# Engineering a nanobody against Helicobacter dihydroneopterin aldolase/epimerase

The target was a dihydroneopterin aldolase/epimerase domain-containing protein from Helicobacter.

Target sequence: MSNLTLNNSKQDSAHCVLESKPYTICLEDFILEVIIGILPSEREKAQKILINAEFIWNPKIQAQCEDSMNLDKREDFLDYRDLREFIKESFARQFGLLEEAQSYFYREIPLRFPQIKEFWIKITKLEIFEDCKVSIKINYQK

Starting nanobody, numbered sequentially along the chain: DVQLVESGGGLVQPGGSLRLSCAASESLSRFNNMAWYRQGPGEQRELVAVIIFNGDTNYADSVKGRFTISRDNAKNMVYLLMSNLRPEDTAVYYCNRNSPTPWGQGTQVTVSS

Folding the sequences together gives this model.
Amino acid sequence: MSNLTLNNSKQDSAHCVLESKPYTICLEDFILEVIIGILPSEREKAQKILINAEFIWNPKIQAQCEDSMNLDKREDFLDYRDLREFIKESFARQFGLLEEAQSYFYREIPLRFPQIKEFWIKITKLEIFEDCKVSIKINYQK
Amino acid sequence: DVQLVESGGGLVQPGGSLRLSCAASESLSRFNNMAWYRQGPGEQRELVAVIIFNGDTNYADSVKGRFTISRDNAKNMVYLLMSNLRPEDTAVYYCNRNSPTPWGQGTQVTVSS
């Protein structure tokens, strides 16, 4: 499904605003060692968690139609490094329940990253049980 | 790494105004999301406002309608105009690219009668 829209001025040289198709930034298999959980052992020792997430956004690219290949004129982008680092540093808060972390992300990510329209984050405790893993997933839509 | 230098803080009475400035050592066009944060005594650092390169902004609920973030890409500056200041706005204010480049020294804002 194409969502590309072009605006041209008929009086001037081609000047257009492109709202491209939605892009998804995927954070795949992001492993962290963090303090999380309500058990006394969890408060004392970091555990491995696995984070998977997708962030959906639409860049608004202003370019003259004849000048579309100039990357230095790209004005609207979303830096995946900032998303990764925000998620990583948020765990310094040493959340209790996984739901607390997800509630924090549900509130803060749309505030901090105005470009994002939709996202989901799945946080998995890798070491809580010998025979299964436990995760909490949250979905956000503007 | 970019260096960010905050200035413009000070002592102000409740209801007053201040404008904070953030000078960047590199072109701001390389950092789409720029933000102001603050940290009150004994508190964690919290987001105050964000501005992206196209001018879109978001604000924390506690400051909406009172604070305005802006940027001047030609001067490599980000600003925070604070109006109708309240004692709970007392904090060290920091500018950053919305996630962790090294934090600067910040600028102290104290709202007290």

All structures and binding effects described here were predicted by computation, and none was measured.

## CDR contacts around target Phe77 and Arg112

Round 1 mutated Asn32 to Ser in CDR1 and Asn54 to Ser in CDR2. Under these mutations, predicted affinity for the target went up. Ser32 kept the asparagine's packing against target Phe77 and its hydrogen bond to that residue's backbone, and added a bond to target Gln115. Asn54 had only grazed target Lys60 and Asp76, whereas Ser54 hydrogen-bonded to Asp76 through both side chain and backbone. Binder Asp56 also gained a salt bridge to target Lys60. The shorter polar side chains may have fitted this loop-rich surface more closely, although neither was tested alone. This variant became the parent sequence, the base for further mutations.

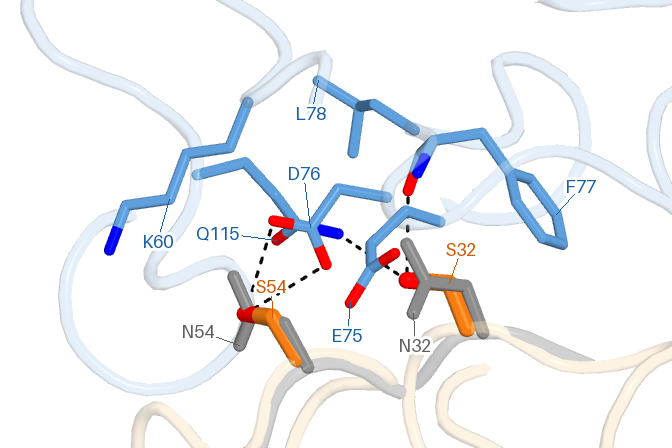
Asn32 to Ser and Asn54 to Ser, with old side chains in gray, new ones in orange, and target residues including Lys60, Asp76, Phe77 and Gln115 in blue. Dashes in these pictures mark polar contacts in a single prediction; the text goes by what most predictions agree on, which may be fewer bonds.

Round 2 combined Ile52 to Thr in CDR2 with Asn98 to Ile in CDR3. For this variant, the interface was predicted to bind better. Thr52 still lay against target Pro114 and Gln115, but offered a hydrogen bond to target Asp76 where isoleucine had offered only hydrocarbon. Ile98 gave up a hydrogen bond to the backbone of target Arg112 and extended its packing from target Phe113 to Asp82 and Arg112. Either exchange could have matched its surroundings better, and both entered the parent sequence.

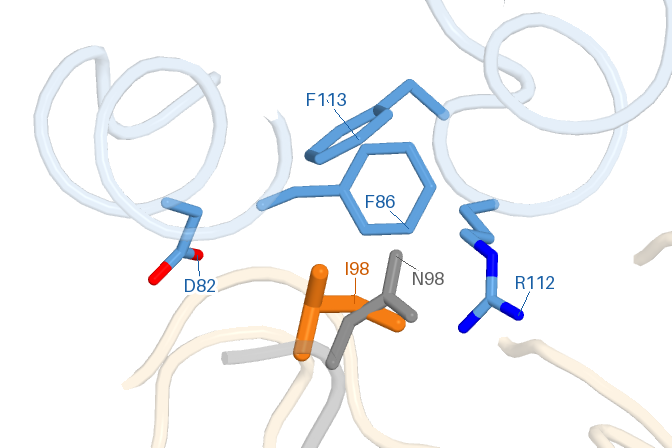
Asn98 to Ile beside target Asp82, Phe86, Arg112 and Phe113.

Round 3 paired Asn33 to Asp in CDR1 with Tyr59 to Ala in CDR2. In silico, affinity declined relative to the parent sequence, which was retained. Asn33 had hydrogen-bonded to target Gln115 and to the backbone of target Arg112, and Asp33 kept only the bond to Gln115. An amide can donate a hydrogen bond to a backbone carbonyl and a carboxylate cannot, which may explain the decline. Position 59 merely brushed target Leu111 before and after, but a cost from removing its ring could not be excluded.

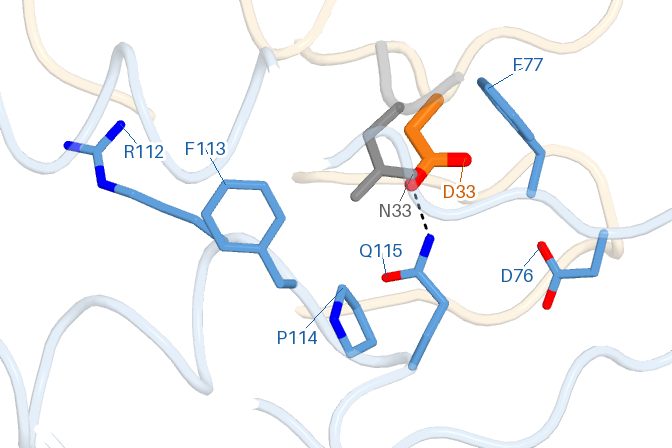
Asn33 to Asp with target Asp76, Phe77 and Arg112 through Gln115.

## Target backbone contacts and the helix bearing Asp82

Round 4 introduced Asn58 to Val in CDR2 and Ser99 to Phe in CDR3. The predicted strength of binding shrank sharply, and the pair was discarded. Val58 still rested on target Leu111 and Pro114 but could not reproduce the asparagine's hydrogen bonds to the backbone of target Pro110 and Leu111. Phe99 reached target Phe86 but lost the serine's hydrogen bond to target Asp82. Elsewhere, framework Leu47 lost contact with target Leu111, while binder Phe53 gained contact with target Asp76. Unsatisfied backbone groups or a bulky ring against the helix could each have contributed to the drop.

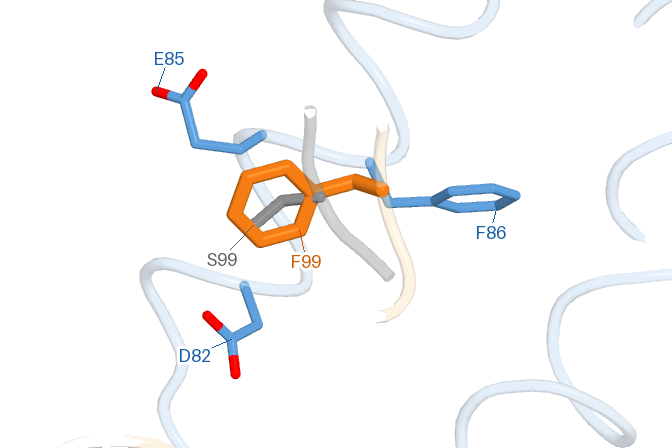
Ser99 to Phe near target Asp82, Glu85 and Phe86, with the old binder superimposed on the new pose.

Round 5 tested Ser99 to Ala alone. The computed outcome was no real change in binding, so Ser99 stayed. Alanine preserved the packing against target Asp82 and Glu85 without the hydrogen bond to Asp82. That bond was apparently worth little, as is common when water can replace a polar partner.

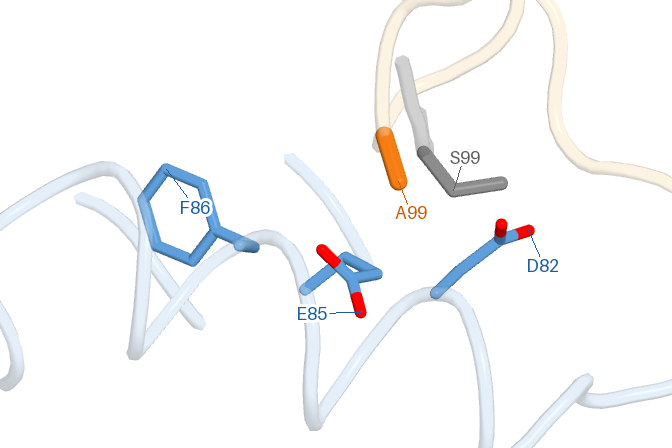
Ser99 to Ala beside target Asp82, Glu85 and Phe86.

Round 6 mutated Ser32 to Thr and Tyr59 to Gly. Under these mutations, modelled affinity went down, and neither was kept. Thr32 lost the serine's backbone hydrogen bond and packing at target Phe77, making only faint contact with target Asp79 and Asp82. The nanobody shifted on the target, and its Phe53 also left Phe77. Position 59 remained at the fringe of target Leu111. Threonine's extra methyl group may have fitted poorly, although a flexible glycine could also have unsettled CDR2.

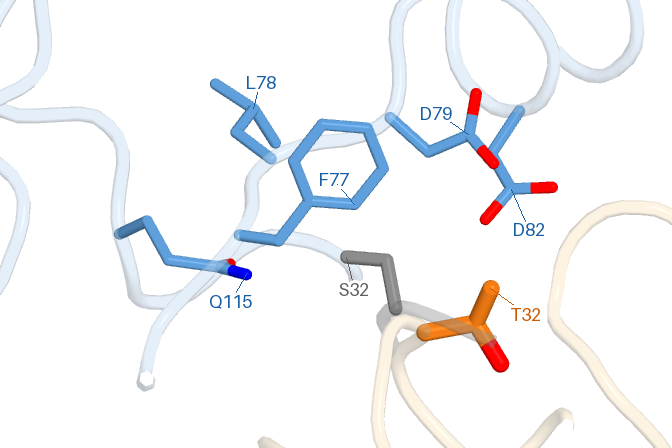
Ser32 to Thr with target Phe77, Leu78, Asp79, Asp82 and Gln115.

## The surface around target Lys60, Asp76 and Phe77

Round 7 changed Asp56 to Glu in CDR2. In silico, affinity was on par with the parent sequence, which stayed in place. The longer side chain kept the salt bridge to target Lys60, added another to target Lys142 and touched target Pro114. It also brought its negative charge close to target Asp76, and that repulsion may have offset the new attractions.

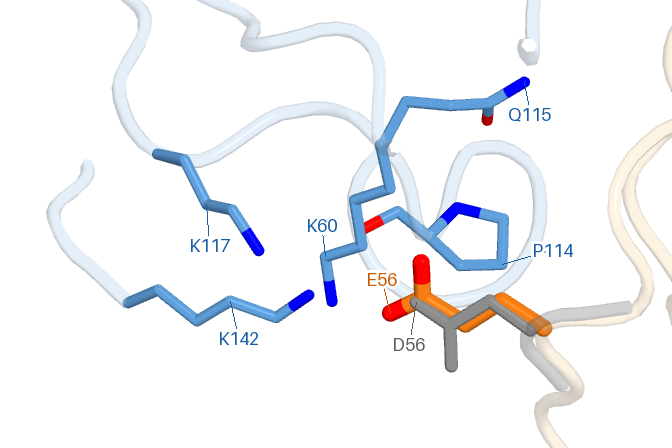
Asp56 to Glu among target Lys60, Pro114, Gln115, Lys117 and Lys142.

Round 8 combined Phe53 to Leu with Ser54 to Asn, both in CDR2. The interface was predicted to bind no differently, and the pair was set aside. Phe53 had leaned on target Phe77 and bonded to target Asp76 through its own backbone. Leu53 lacked that bond but lay along the target loop from Arg74 to Phe77. Asn54 touched Asp76 without the serine's hydrogen bond, and binder Asp56 lost its salt bridge to target Lys60. Broader packing may have compensated for the missing polar contacts.

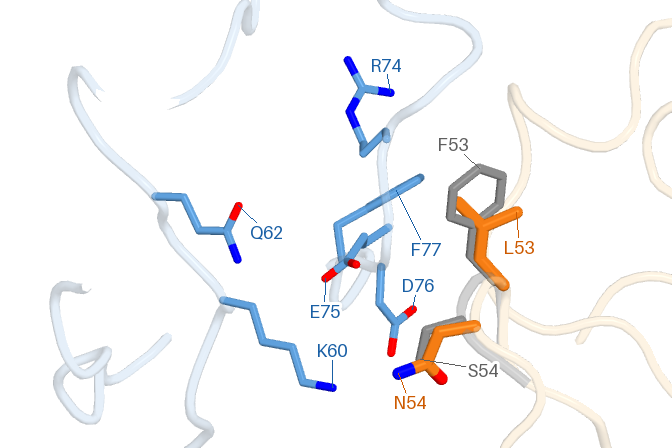
Phe53 to Leu and Ser54 to Asn near target Lys60, Gln62 and Arg74 through Phe77.

Round 9 tested Phe31 to Leu in CDR1. The predicted strength of binding persisted, and the parent sequence was unchanged. Both side chains only skimmed target Phe77, which suggested a peripheral position. Binder Phe53 picked up packing against target Glu75 and Asp76 without evident benefit.

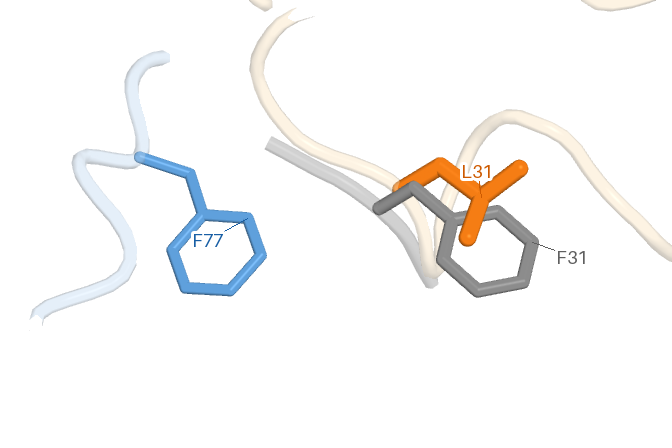
Phe31 to Leu beside target Phe77.

Round 10 paired Ser32 to Lys with Ser99 to Ala. The computed outcome was a large loss of binding, and the variant was dropped. Ala99 again lacked the hydrogen bond to target Asp82, but that mutation had been neutral alone in round 5, so the lysine was the likely cause. Lys32 lost the backbone hydrogen bond to target Phe77 and scarcely reached that residue, while binder Phe53 lost its own contact with Phe77. Together with round 6, this suggested a site suited to a small, unbranched side chain, even though acidic target residues lay nearby.

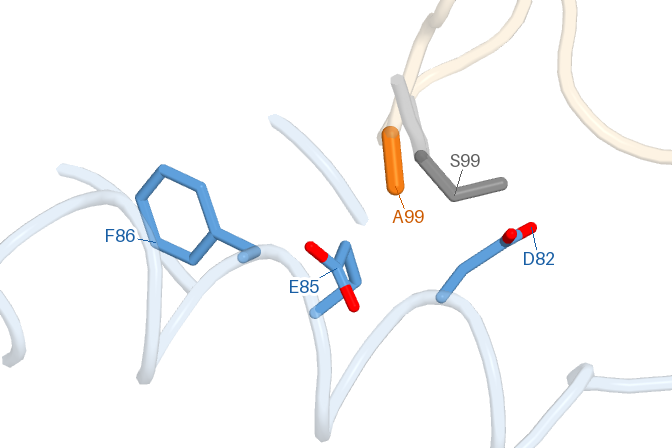
Ser99 to Ala with target Asp82, Glu85 and Phe86.

## Polar contacts at target Asp82, Leu111 and Asp76

Round 11 combined Phe31 to Leu with Ser99 to Asn. Under these mutations, predicted affinity held steady, and neither was adopted. Leu31 again made only glancing contact with target Phe77. Asn99 reproduced the serine's hydrogen bond to target Asp82 and its packing against target Asp82 and Glu85, so the interface chemistry hardly changed.

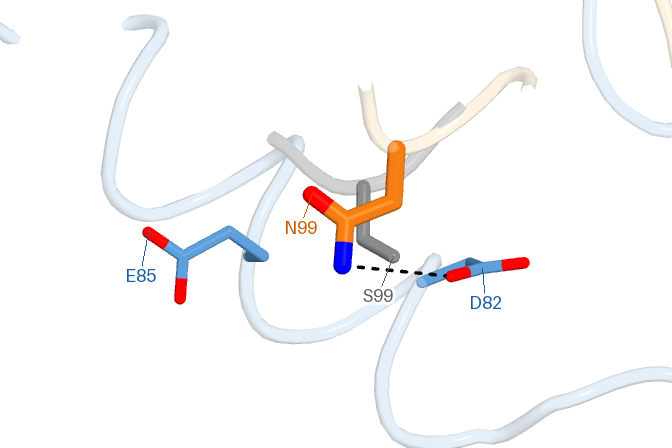
Ser99 to Asn beside target Asp82 and Glu85.

Round 12 changed Asn58 to Thr. The modelled interface bound about as well as before, and Asn58 was retained. Threonine lost the hydrogen bond to the backbone of target Pro110 but kept the one to target Leu111, along with the packing against Leu111 and Pro114. The similarly shaped valine of round 4 had made neither bond. The comparison hinted that a polar group mattered here, although valine had been tested only alongside Phe99.

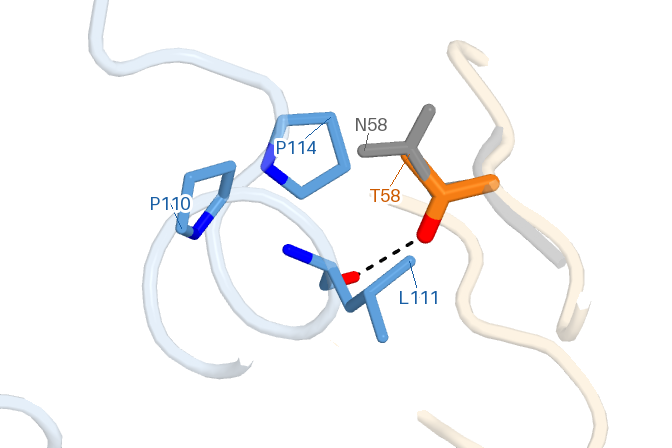
Asn58 to Thr with target Pro110, Leu111 and Pro114.

Round 13 introduced Ser54 to Glu and Asp56 to Gly. In silico, affinity fell below that of the parent sequence, and both were discarded. Glu54 traded the hydrogen bond to target Asp76 for one to target Gln62 and lay against target Glu75 and Asp76. Gly56 lost the salt bridge to target Lys60 and made no lasting contact. Placing a carboxylate beside acidic residues may have been costly, as may loosening the loop with glycine, but the effects were not separated.

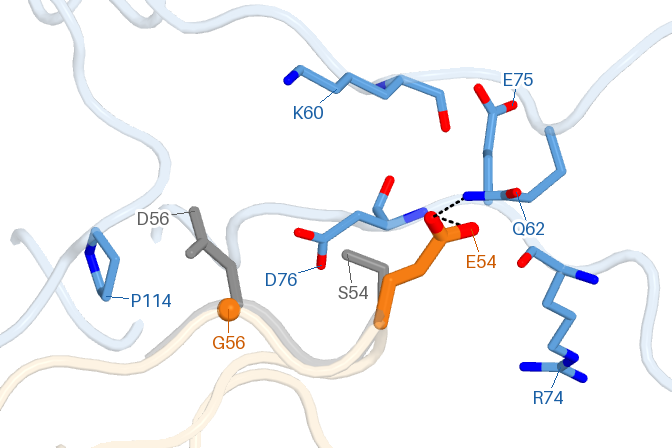
Ser54 to Glu and Asp56 to Gly near target Lys60, Gln62, Glu75 and Asp76.

## CDR3 and the helical face

Round 14 mutated Pro100 to Arg in CDR3. For this variant, the predicted strength of binding grew. Proline had hardly reached target Glu89, whereas arginine formed salt bridges with target Asp79 and Asp82 and lay against target Glu85. Its neighbours adjusted: binder Arg97 gave up its salt bridge to Asp82, and binder Ser99 exchanged packing on Asp82 for packing on target Phe86 and a hydrogen bond to Glu89. A long, positive side chain apparently suited this acidic patch well enough to outweigh the nearby like charge of target Arg81. Arg100 joined the parent sequence.

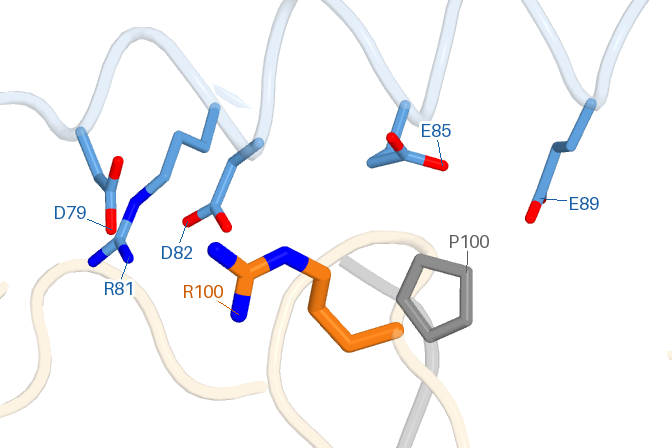
Pro100 to Arg among target Asp79, Arg81, Asp82, Glu85 and Glu89.

## CDR2 and the acidic loop

Round 15 paired Phe53 to Met with Tyr59 to Gln. The predicted outcome was no appreciable change in binding, and the pair was not kept. Phe53 had covered target Glu75, Asp76 and Phe77 and made a backbone hydrogen bond to Asp76, whereas Met53 only rested against Asp76. Gln59, like tyrosine, stayed marginal to target Leu111, and binder Asp56 came near the like charge of Asp76. The contacts did not explain why this sparser interface was tolerated.

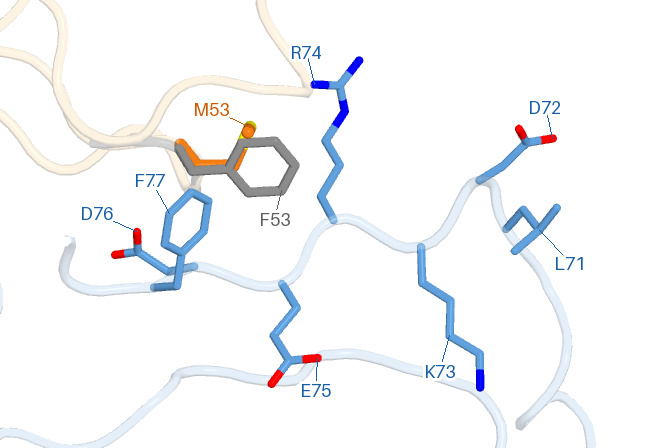
Phe53 to Met along target residues Leu71 through Phe77.

Round 16 changed Asp56 to His. Under this mutation, computed affinity held level, and Asp56 remained. Histidine lost the salt bridge to target Lys60 and only brushed target Asp76 and Pro114. Binder Thr52 regained a hydrogen bond to Asp76, while binder Phe53 stopped packing against it. As in round 8, the bridge to Lys60 appeared dispensable.

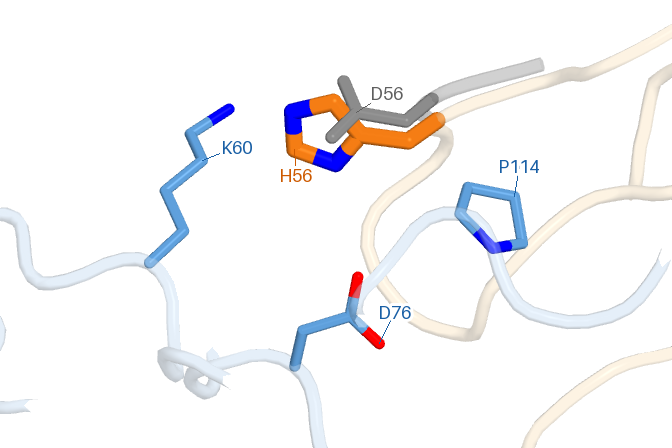
Asp56 to His near target Lys60, Asp76 and Pro114.

## The whole interface

The best design was the parent sequence established in round 14, carrying Asn32 to Ser, Ile52 to Thr, Asn54 to Ser, Asn98 to Ile and Pro100 to Arg. It was predicted to bind far better than the starting nanobody, and its interface was modelled with confidence.

Final sequence: DVQLVESGGGLVQPGGSLRLSCAASESLSRFSNMAWYRQGPGEQRELVAVITFSGDTNYADSVKGRFTISRDNAKNMVYLLMSNLRPEDTAVYYCNRISRTPWGQGTQVTVSS

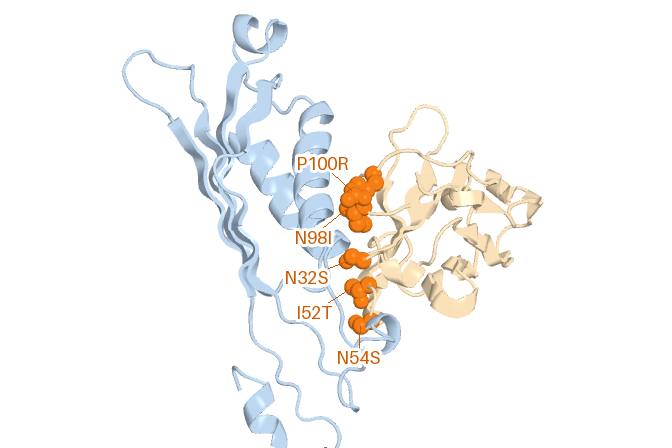
The final complex, with the target in pale blue, the nanobody in pale orange and side chains that differ from the start as orange spheres.

The predictions favored a binder that met the target's exposed backbone with compact polar side chains: Ser32 at target Phe77, Asn33 at target Arg112, and Asn or Thr at position 58 beside target Leu111. Binder Leu47, Val50, Thr52 and Ile98 supplied packing along the target stretch from Leu111 to Gln115, although the first two were never varied. The small hydroxyl-bearing Ser54 and Thr52 were favored near target Asp76, each as part of a paired mutation. The only gain traced to a single residue came from Arg100, which set a positive charge against target Asp79 and Asp82.

Other binder positions were more permissive. Predicted binding was maintained in variants with Leu at 31, Leu or Met at 53, Glu or His at 56, and Ala or Asn at 99.

The predictions argued most clearly against lysine at binder position 32. With less certainty, because the mutations came in pairs, they also disfavored threonine at 32, acidic side chains at 33 and 54, a purely nonpolar residue at 58, a large ring at 99, glycine at 56, and alanine or glycine at 59.